The starting design is a helical minibinder of 77 residues, directed at glutamate-rich protein grpB from Methanosarcina.

Target: MSIGLKRNTVILESFSSEWGKYFELEKERILGAVGDKILTIEHVGSTSIKSSVAKPIIDICIGISNYSAGFEFVKGLEDLGYKYLGERGVEGRHYFLTDSDCVKVHIHMFDLKSDQYLNHILFRDYLNCHPEDLKKYNELKEQLIIEKVSREEYTRRKEPLINEILIKAKRCRKEADLI

Starting design: QRLSPYQQEFVDLMAAHIRAQLGPEYAERFRRLIERLRRRGRIRRALDFLYYAYARGEGRFDRRAIEALFAELEAMQ

Modelled complex:
Amino acid sequence: MSIGLKRNTVILESFSSEWGKYFELEKERILGAVGDKILTIEHVGSTSIKSSVAKPIIDICIGISNYSAGFEFVKGLEDLGYKYLGERGVEGRHYFLTDSDCVKVHIHMFDLKSDQYLNHILFRDYLNCHPEDLKKYNELKEQLIIEKVSREEYTRRKEPLINEILIKAKRCRKEADLI
Amino acid sequence: QRLSPYQQEFVDLMAAHIRAQLGPEYAERFRRLIERLRRRGRIRRALDFLYYAYARGEGRFDRRAIEALFAELEAMQ
């Protein structure tokens, strides 16, 4: 049995239907605290994609009316145990994360009309409908685990394929809109 | 490196709050500090710090708080 517990080691888990249940529970907590200000709240990222392999991190995408409205969420989300990190390198994001050793949750909050918001939704929806591209994405992630790359390298090595998938997802959306 | 439209929106919002609460001289100092940090490539860390400070204070600043914020920004240059 490998413990493999280096500080920057990535651990992947096979898809679990429990991830959706964790999302629904956390969604209820968030809506209870700040729901009157939220336009949308979505489960995104790899744990929202059936048959994905993923780090056990629940990614939540929240749509708001405009960027500046996001500052009004900080107090309520901190009361739930989130840490506010600003943009952290992603244009137009309000970024929150939990410090818990239990289920880790990352909140990505954007203007509902932004490309950044749409990209999270399109990525999820595309991979849920395109098993061959999901297979490529899972295989890349598994290979990076075998290579024992750092957490930073894991993120960097995925970006070209993520960008390719987003291009395909946007093309598919345009074709659907023309029908 | 230009500020994104979102970053510019925040800078304008914060400057407006500073102007209303402490006067135009403080708002002008804030804008000059931001421009200097932008030109020197230090703006990302500065804005993340300011986003938190703005949110925690709910957009309210007294003179002591704003001078402390300016000192923090100057240290980032």
């Amino acid at each position: 049995m490998s413990i493999g517990l280096k500080r920057n080691t990535v651990i992947l888990e096979s898809f679990s239907s429990e991830w959706g249940k964790y999302f629904e529970l956390e969604k209820e907590r968030i809506l209870g605290a700040v729901g009157d200000k939220i336009l949308t709240i979505e489960h995104v990222g790899s744990t929202s994609i059936k048959s994905s392999v993923a780090k056990p991190i629940i990614d939540i995408c929240i749509g708001i009316s405009n960027y500046s409205a996001g500052f009004e969420f900080v107090k309520g989300l901190e009361d739930l145990g989130y840490k506010y990190l600003g943009e952290r390198g992603v244009e137009g994001r309000h970024y929150f994360l939990t410090d818990s050793d239990c289920v880790k949750v990352h909140i990505h909050m954007f203007d509902l009309k932004s490309d950044q918001y749409l990209n999270h939704i399109l990525f999820r929806d595309y991979l849920n409908c395109h098993p061959e591209d999901l297979k490529k994405y899972n295989e890349l992630k598994e290979q990076l685990i075998i290579e024992k790359v750092s957490r930073e390298e894991y993120t960097r090595r995925k970006e070209p394929l993520i960008n390719e998938i987003l291009i395909k997802a946007k093309r598919c959306r345009k074709e659907a809109d023309l029908i | 490196q230009r500020l994104s439209p979102y970053q510019q929106e925040f800078v304008d919002l914060m400057a407006a709050h500073i102007r209303a609460q402490l006067g135009p001289e403080y708002a002008e100092r804030f804008r000059r500090l931001i421009e200097r940090l932008r030109r020197r490539g230090r703006i990302r860390r500065a804005l993340d710090f300011l986003y938190y400070a703005y949110a925690r204070g709910e957009g309210r600043f007294d003179r002591r708080a704003i001078e402390a914020l300016f000192a923090e920004l100057e240290a980032m240059q």

The binder meets the target mainly through helices 1 and 3. Its F10, Y51, Y54 and A55 gather around target F71, while Y6 and Q7 reach the target loop carrying E87 and E91. Nothing here has been made or assayed, so all structures and binding effects are computed predictions. Each variant is built on and compared with the parent, the best design so far.

## Variant 1

The swaps are F10V, D48Q and A55G. Binder F10 and A55 touch target F71, and D48 hydrogen-bonds to the backbone of target E87, despite their like charges. With these swaps, the binder likely ranks far below the parent. No reliable pose emerges. Trimming two neighbours of F71 may leave it poorly covered, and glycine can loosen a helix.

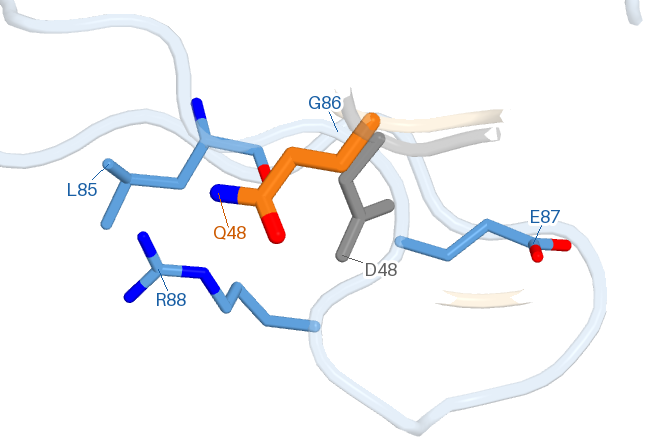
D48Q on the parent's pose near target G86 and E87, with the old side chain gray, the new one orange and target residues blue. The close-ups each come from a single predicted structure, whose polar contacts are dashed; a bond that most other predictions lack is treated as absent in the text.

## Variant 2

This variant combines P5R, E9Y, F10Y and R44Y. Binder E9 hydrogen-bonds to target S68 and F10 rests on F71, while P5 and R44 only graze the target. If tested, it should come out well behind the parent. Its placement is uncertain, so contacts cannot explain the result, though adjacent tyrosines might crowd helix 1.

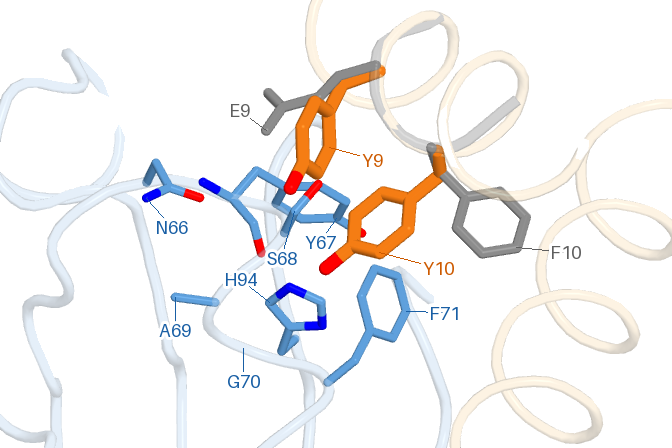
E9Y and F10Y on the parent's pose, beside target Y67, S68 and F71.

## Variant 3

The swaps are S4K, F10A, Y51W and Y52V. Binder S4 touches target E91, F10 touches F71, Y51 spans Y67, F71 and Y84, and Y52 hydrogen-bonds to E78. Under this variant, interaction with the target is predicted to be favoured, and it becomes the parent.

Binder K4 forms a salt bridge with target E91, W51 adds a hydrogen bond to Y67, and V52 lies against Y84 and L85. Binder Y6 gains hydrogen bonds to target E87 and the G92 backbone, although the bonds to E78 and S68 disappear. A10 still reaches target F71 and may leave room for the larger W51, but no swap can be credited alone.

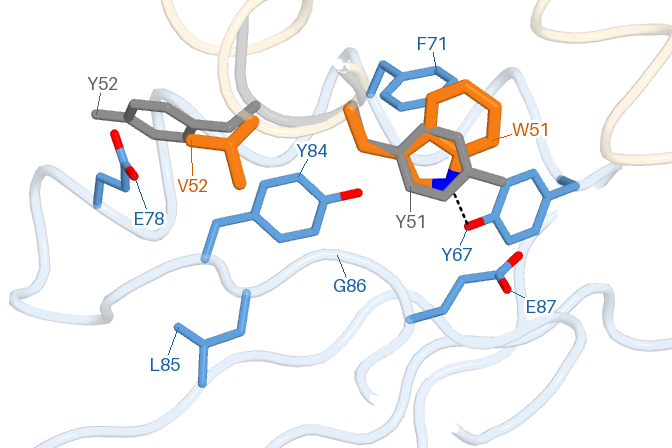
Y51W and Y52V among target Y67, F71, Y84 and L85.

## Variant 4

Here the swaps are Y6T, M14A, R44Y and R56K. Binder Y6 contacts target Y67 and the E87–G92 loop, M14 touches F71, and R44 and R56 make little contact. Given these swaps, the binder is expected to bind much worse. It has no dependable pose. Threonine is probably too short to replace tyrosine's ring and distant hydroxyl.

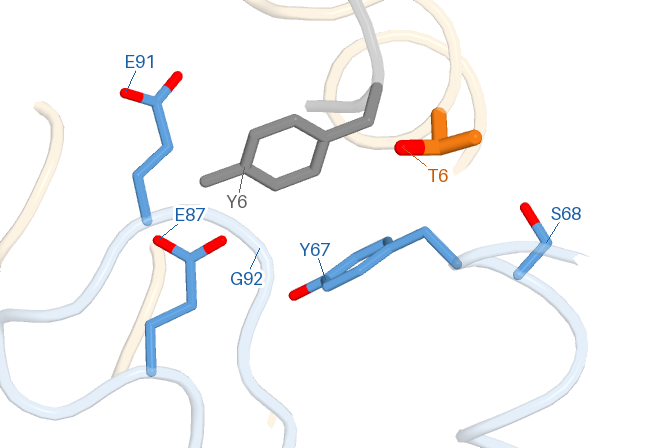
Y6T near target Y67, E87, E91 and G92.

## Variant 5

This variant carries K4F, Y6N, R44M and R56H. Binder K4 pairs with target E91 and Y6 bonds to the same loop, while R44 and R56 remain peripheral. Relative to the parent, it is predicted to be a far poorer binder. Its position on the target is unresolved, plausibly because both the salt bridge and the tyrosine are removed.

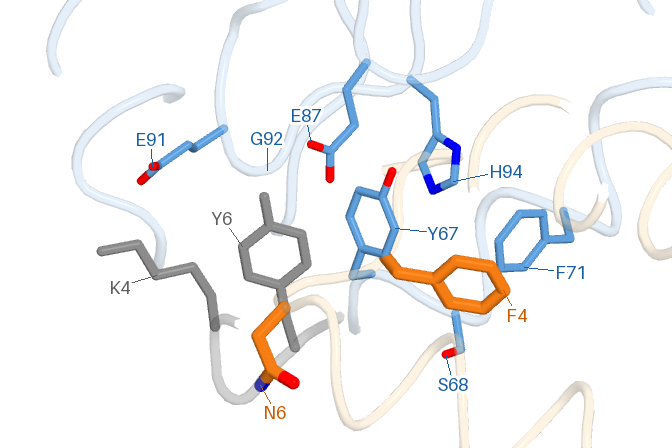
Y6N and K4F on the parent's pose, near target E87, E91 and G92.

## Variant 6

The swaps are A10L, W51M, V52Y and A55W. These binder positions cover the target's nonpolar patch: A10 meets F71, W51 meets Y67, F71 and Y84, V52 meets Y84 and L85, and A55 meets V74 and Y84. This variant is expected to be a much weaker binder than the parent. No convincing complex is modelled. The central ring is gone, and the enlarged neighbours may not fit.

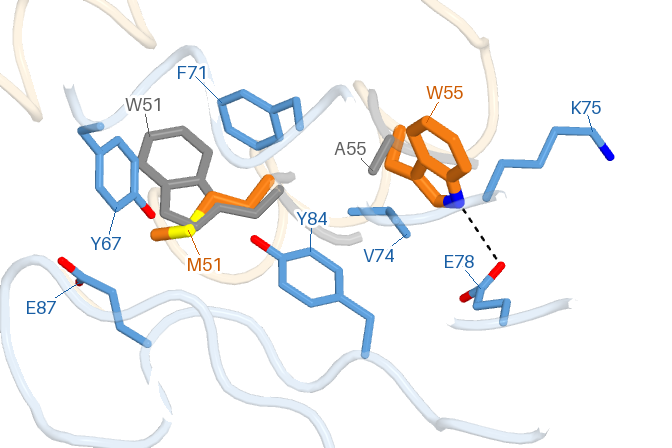
W51M and A55W near target Y67, F71, V74 and Y84.

## Variant 7

Of the swaps M14F, A53K and L69I, only the first alters an interface residue, binder M14, which touches target F71. With them, the binder likely ranks far below the parent. F14 keeps that contact and binder R56 gains a salt bridge to target E78, but binder Q7 loses its hydrogen bond to E87. The rigid ring may displace helix 1, although the contacts hardly explain so large a drop.

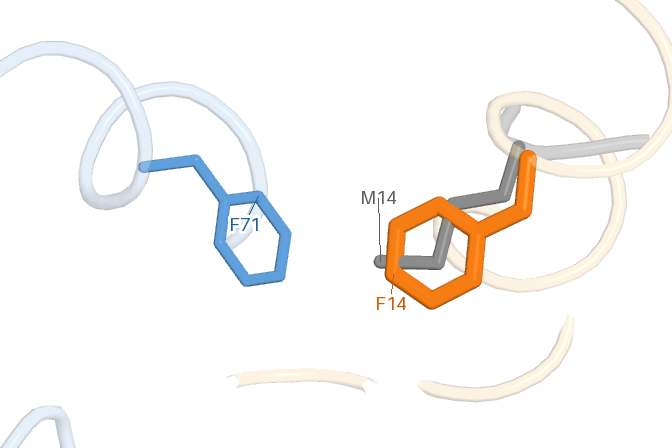
M14F beside target F71.

## Variant 8

This variant combines A10Q, V52L, A55P and E58D. Binder A10, V52 and A55 line the nonpolar patch, and E58 brushes target K75. If tested, it should fall far behind the parent. Q10 reaches target Y67 and S68 as well as F71, but P55 leaves the surface, L52 loses Y84, and binder Q7 and D48 lose their bonds to E87. Proline probably distorts helix 3.

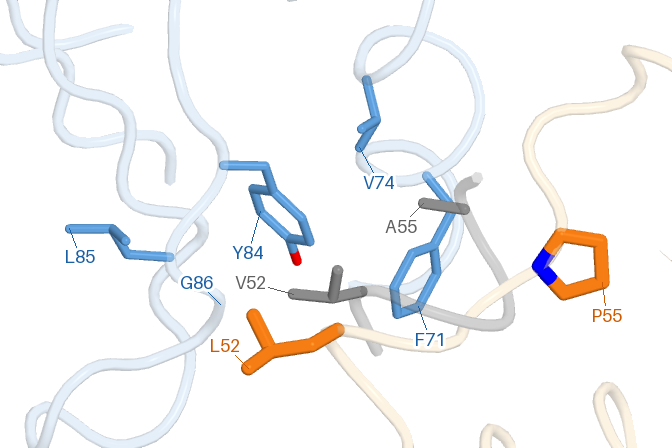
V52L and A55P near target V74, Y84 and L85.

## Variant 9

The swaps are K4E, Q7H, A10G and L13I. Binder K4 pairs with target E91, Q7 bonds to E87, A10 touches F71 and L13 skims S68. Under this variant, interaction is predicted to be strongly disfavoured. H7 keeps the bond to target E87, but E4 puts a like charge beside E91, G10 loses F71, and binder Y6 loses E87 and E91. Charge repulsion and a more flexible helix may both contribute.

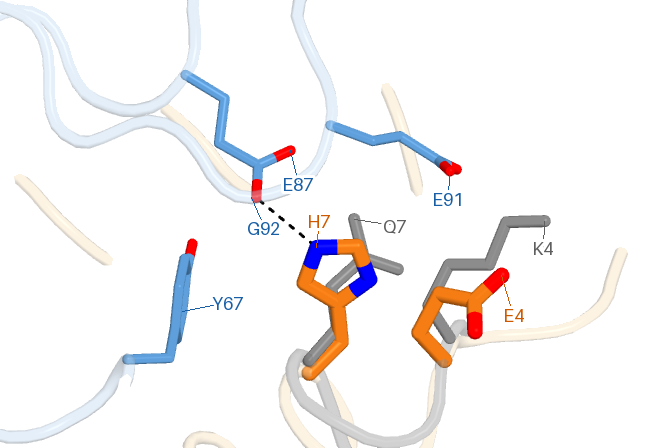
Q7H and K4E near target E87 and E91.

## Variant 10

This variant carries A53K, Y54F and R64E. Binder Y54 lies against target F71, while A53 and R64 make no lasting contact. Given these swaps, the binder is predicted to bind better, and it becomes the parent.

F54 stays on target F71, which binder A55 regains and M14 leaves, and binder R56 forms a salt bridge with target E78. Phenylalanine may suit this nonpolar site because it has no hydroxyl to accommodate. The bridge also appears in variant 7, which shares A53K, so K53 may promote it indirectly. No swap is isolated.

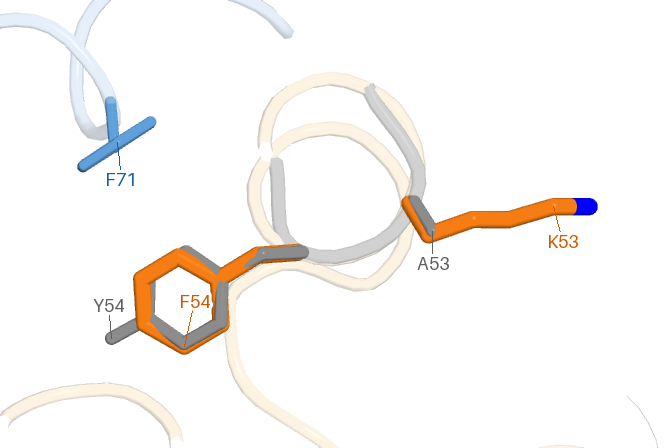
Y54F beside target F71, in a close-up that includes A53K.

## Variant 11

The swaps are K4A, L13E, R44F and R56Y. In the new parent, binder K4 and R44 both pair with target E91, R56 pairs with E78, and L13 grazes S68. Relative to the parent, this is predicted to be a much poorer binder. E13 hydrogen-bonds to target S68 and Y56 to the Y84 backbone, but A4 and F44 lose contact. The new bonds apparently cannot make up for the lost salt bridges.

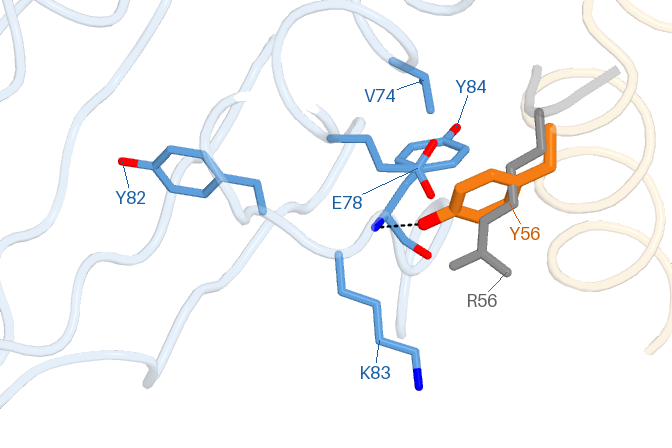
R56Y near target V74, E78 and Y84.

## Variant 12

Here the swaps are W51Y, F54Q, E58G and E72R. Binder W51 bonds to target Y67 and shares F71 with F54, while E58 and E72 make little or no contact. This variant is expected to be a weaker binder than the parent. Y51 bonds to target E87 and leaves Y67, and binder Q7 loses its own bond to E87. Q54 still touches target F71, but a polar amide probably suits that ring less well.

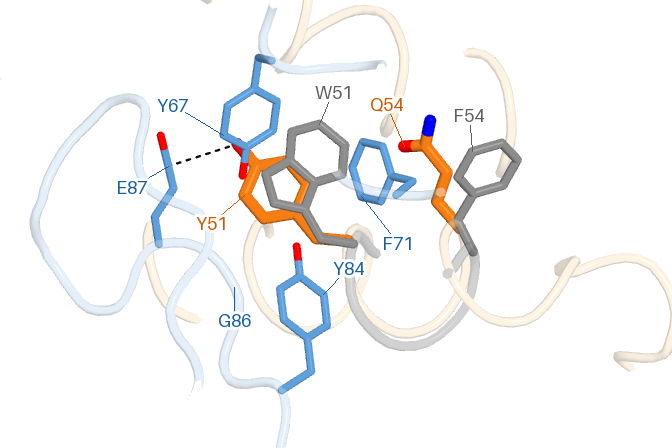
W51Y and F54Q among target Y67, F71, Y84 and E87.

## Variant 13

This variant combines L13F, R44S and R56Q. Binder L13 is at the edge of target S68, and the arginines pair with target E91 and E78. With these swaps, the binder likely ranks below the parent. F13 settles against target S68 and F71, but S44 and Q56 make no lasting contact and binder Q7 loses its bond to E87. Extra packing again seems a poor trade for charge pairing.

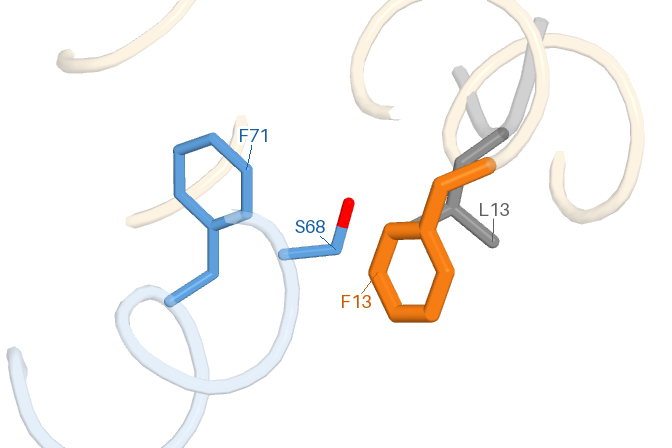
L13F beside target S68 and F71.

## Variant 14

The swaps are D48M, F54M, R56T and E58D. Binder D48 hydrogen-bonds to the backbone of target E87 and R88, F54 touches F71, R56 pairs with E78, and E58 brushes K75. If tested, it should finish well behind the parent. No trustworthy pose results. As in variant 1, losing a short carboxylate suited to backbone amides may be part of the cause.

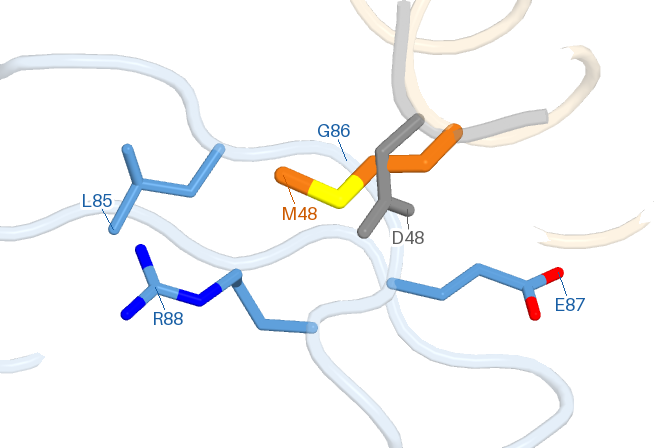
D48M on the parent's pose, beside target G86, E87 and R88.

## Variant 15

This variant carries M14F, Q21T and R32A, all at binder positions without persistent target contact in the parent. Interaction is predicted to be strongly disfavoured. F14 reaches target F71, but binder A55 loses F71, D48 loses G86, and Q7 loses its bond to E87. That bond also disappears with M14F in variant 7, suggesting that the ring shifts the binder, though other swaps accompany it both times.

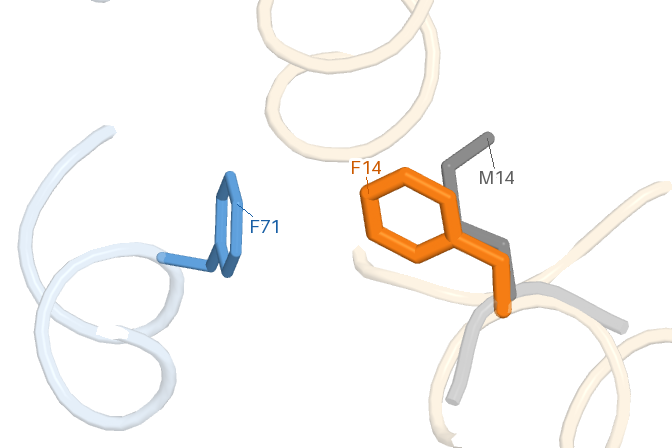
M14F next to target F71.

## What the predictions favour

The best design is variant 10, which keeps the swaps of variant 3. It has a confidently modelled interface and is predicted to bind far better than the starting design.

Final design: QRLKPYQQEAVDLMAAHIRAQLGPEYAERFRRLIERLRRRGRIRRALDFLWVKFARGEGRFDREAIEALFAELEAMQ

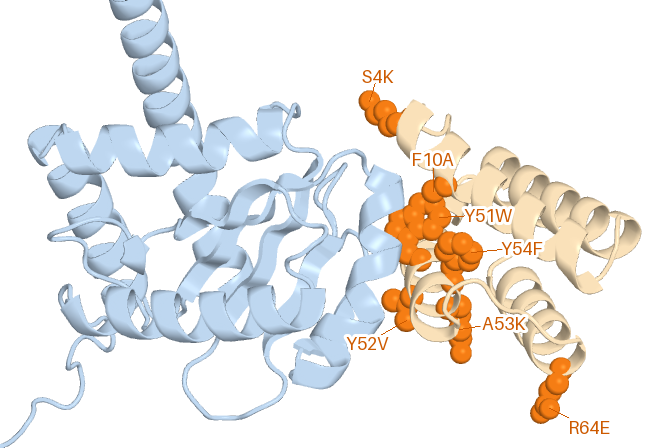
The final complex, with the target pale blue, the binder pale orange and side chains that differ from the start as orange spheres.

Because swaps always come in groups, preferences at single positions are inferences. Over the target patch of Y67, F71, V74, Y84 and L85, the predictions favour aromatic binder residues W51 and F54, flanked by small nonpolar A10, V52 and A55. At the target's E87–G92 loop, they favour hydrogen bonds from a long aromatic at binder position 6, an amide at 7 and a short carboxylate at 48. Target E91 is best met by positive binder residues K4 and R44, and target E78 by R56.

The predictions argue against shortening binder Y6, placing an acid at position 4 or phenylalanine at 14, putting glycine or proline within the contact helices, and trading salt bridges for extra packing at the rim.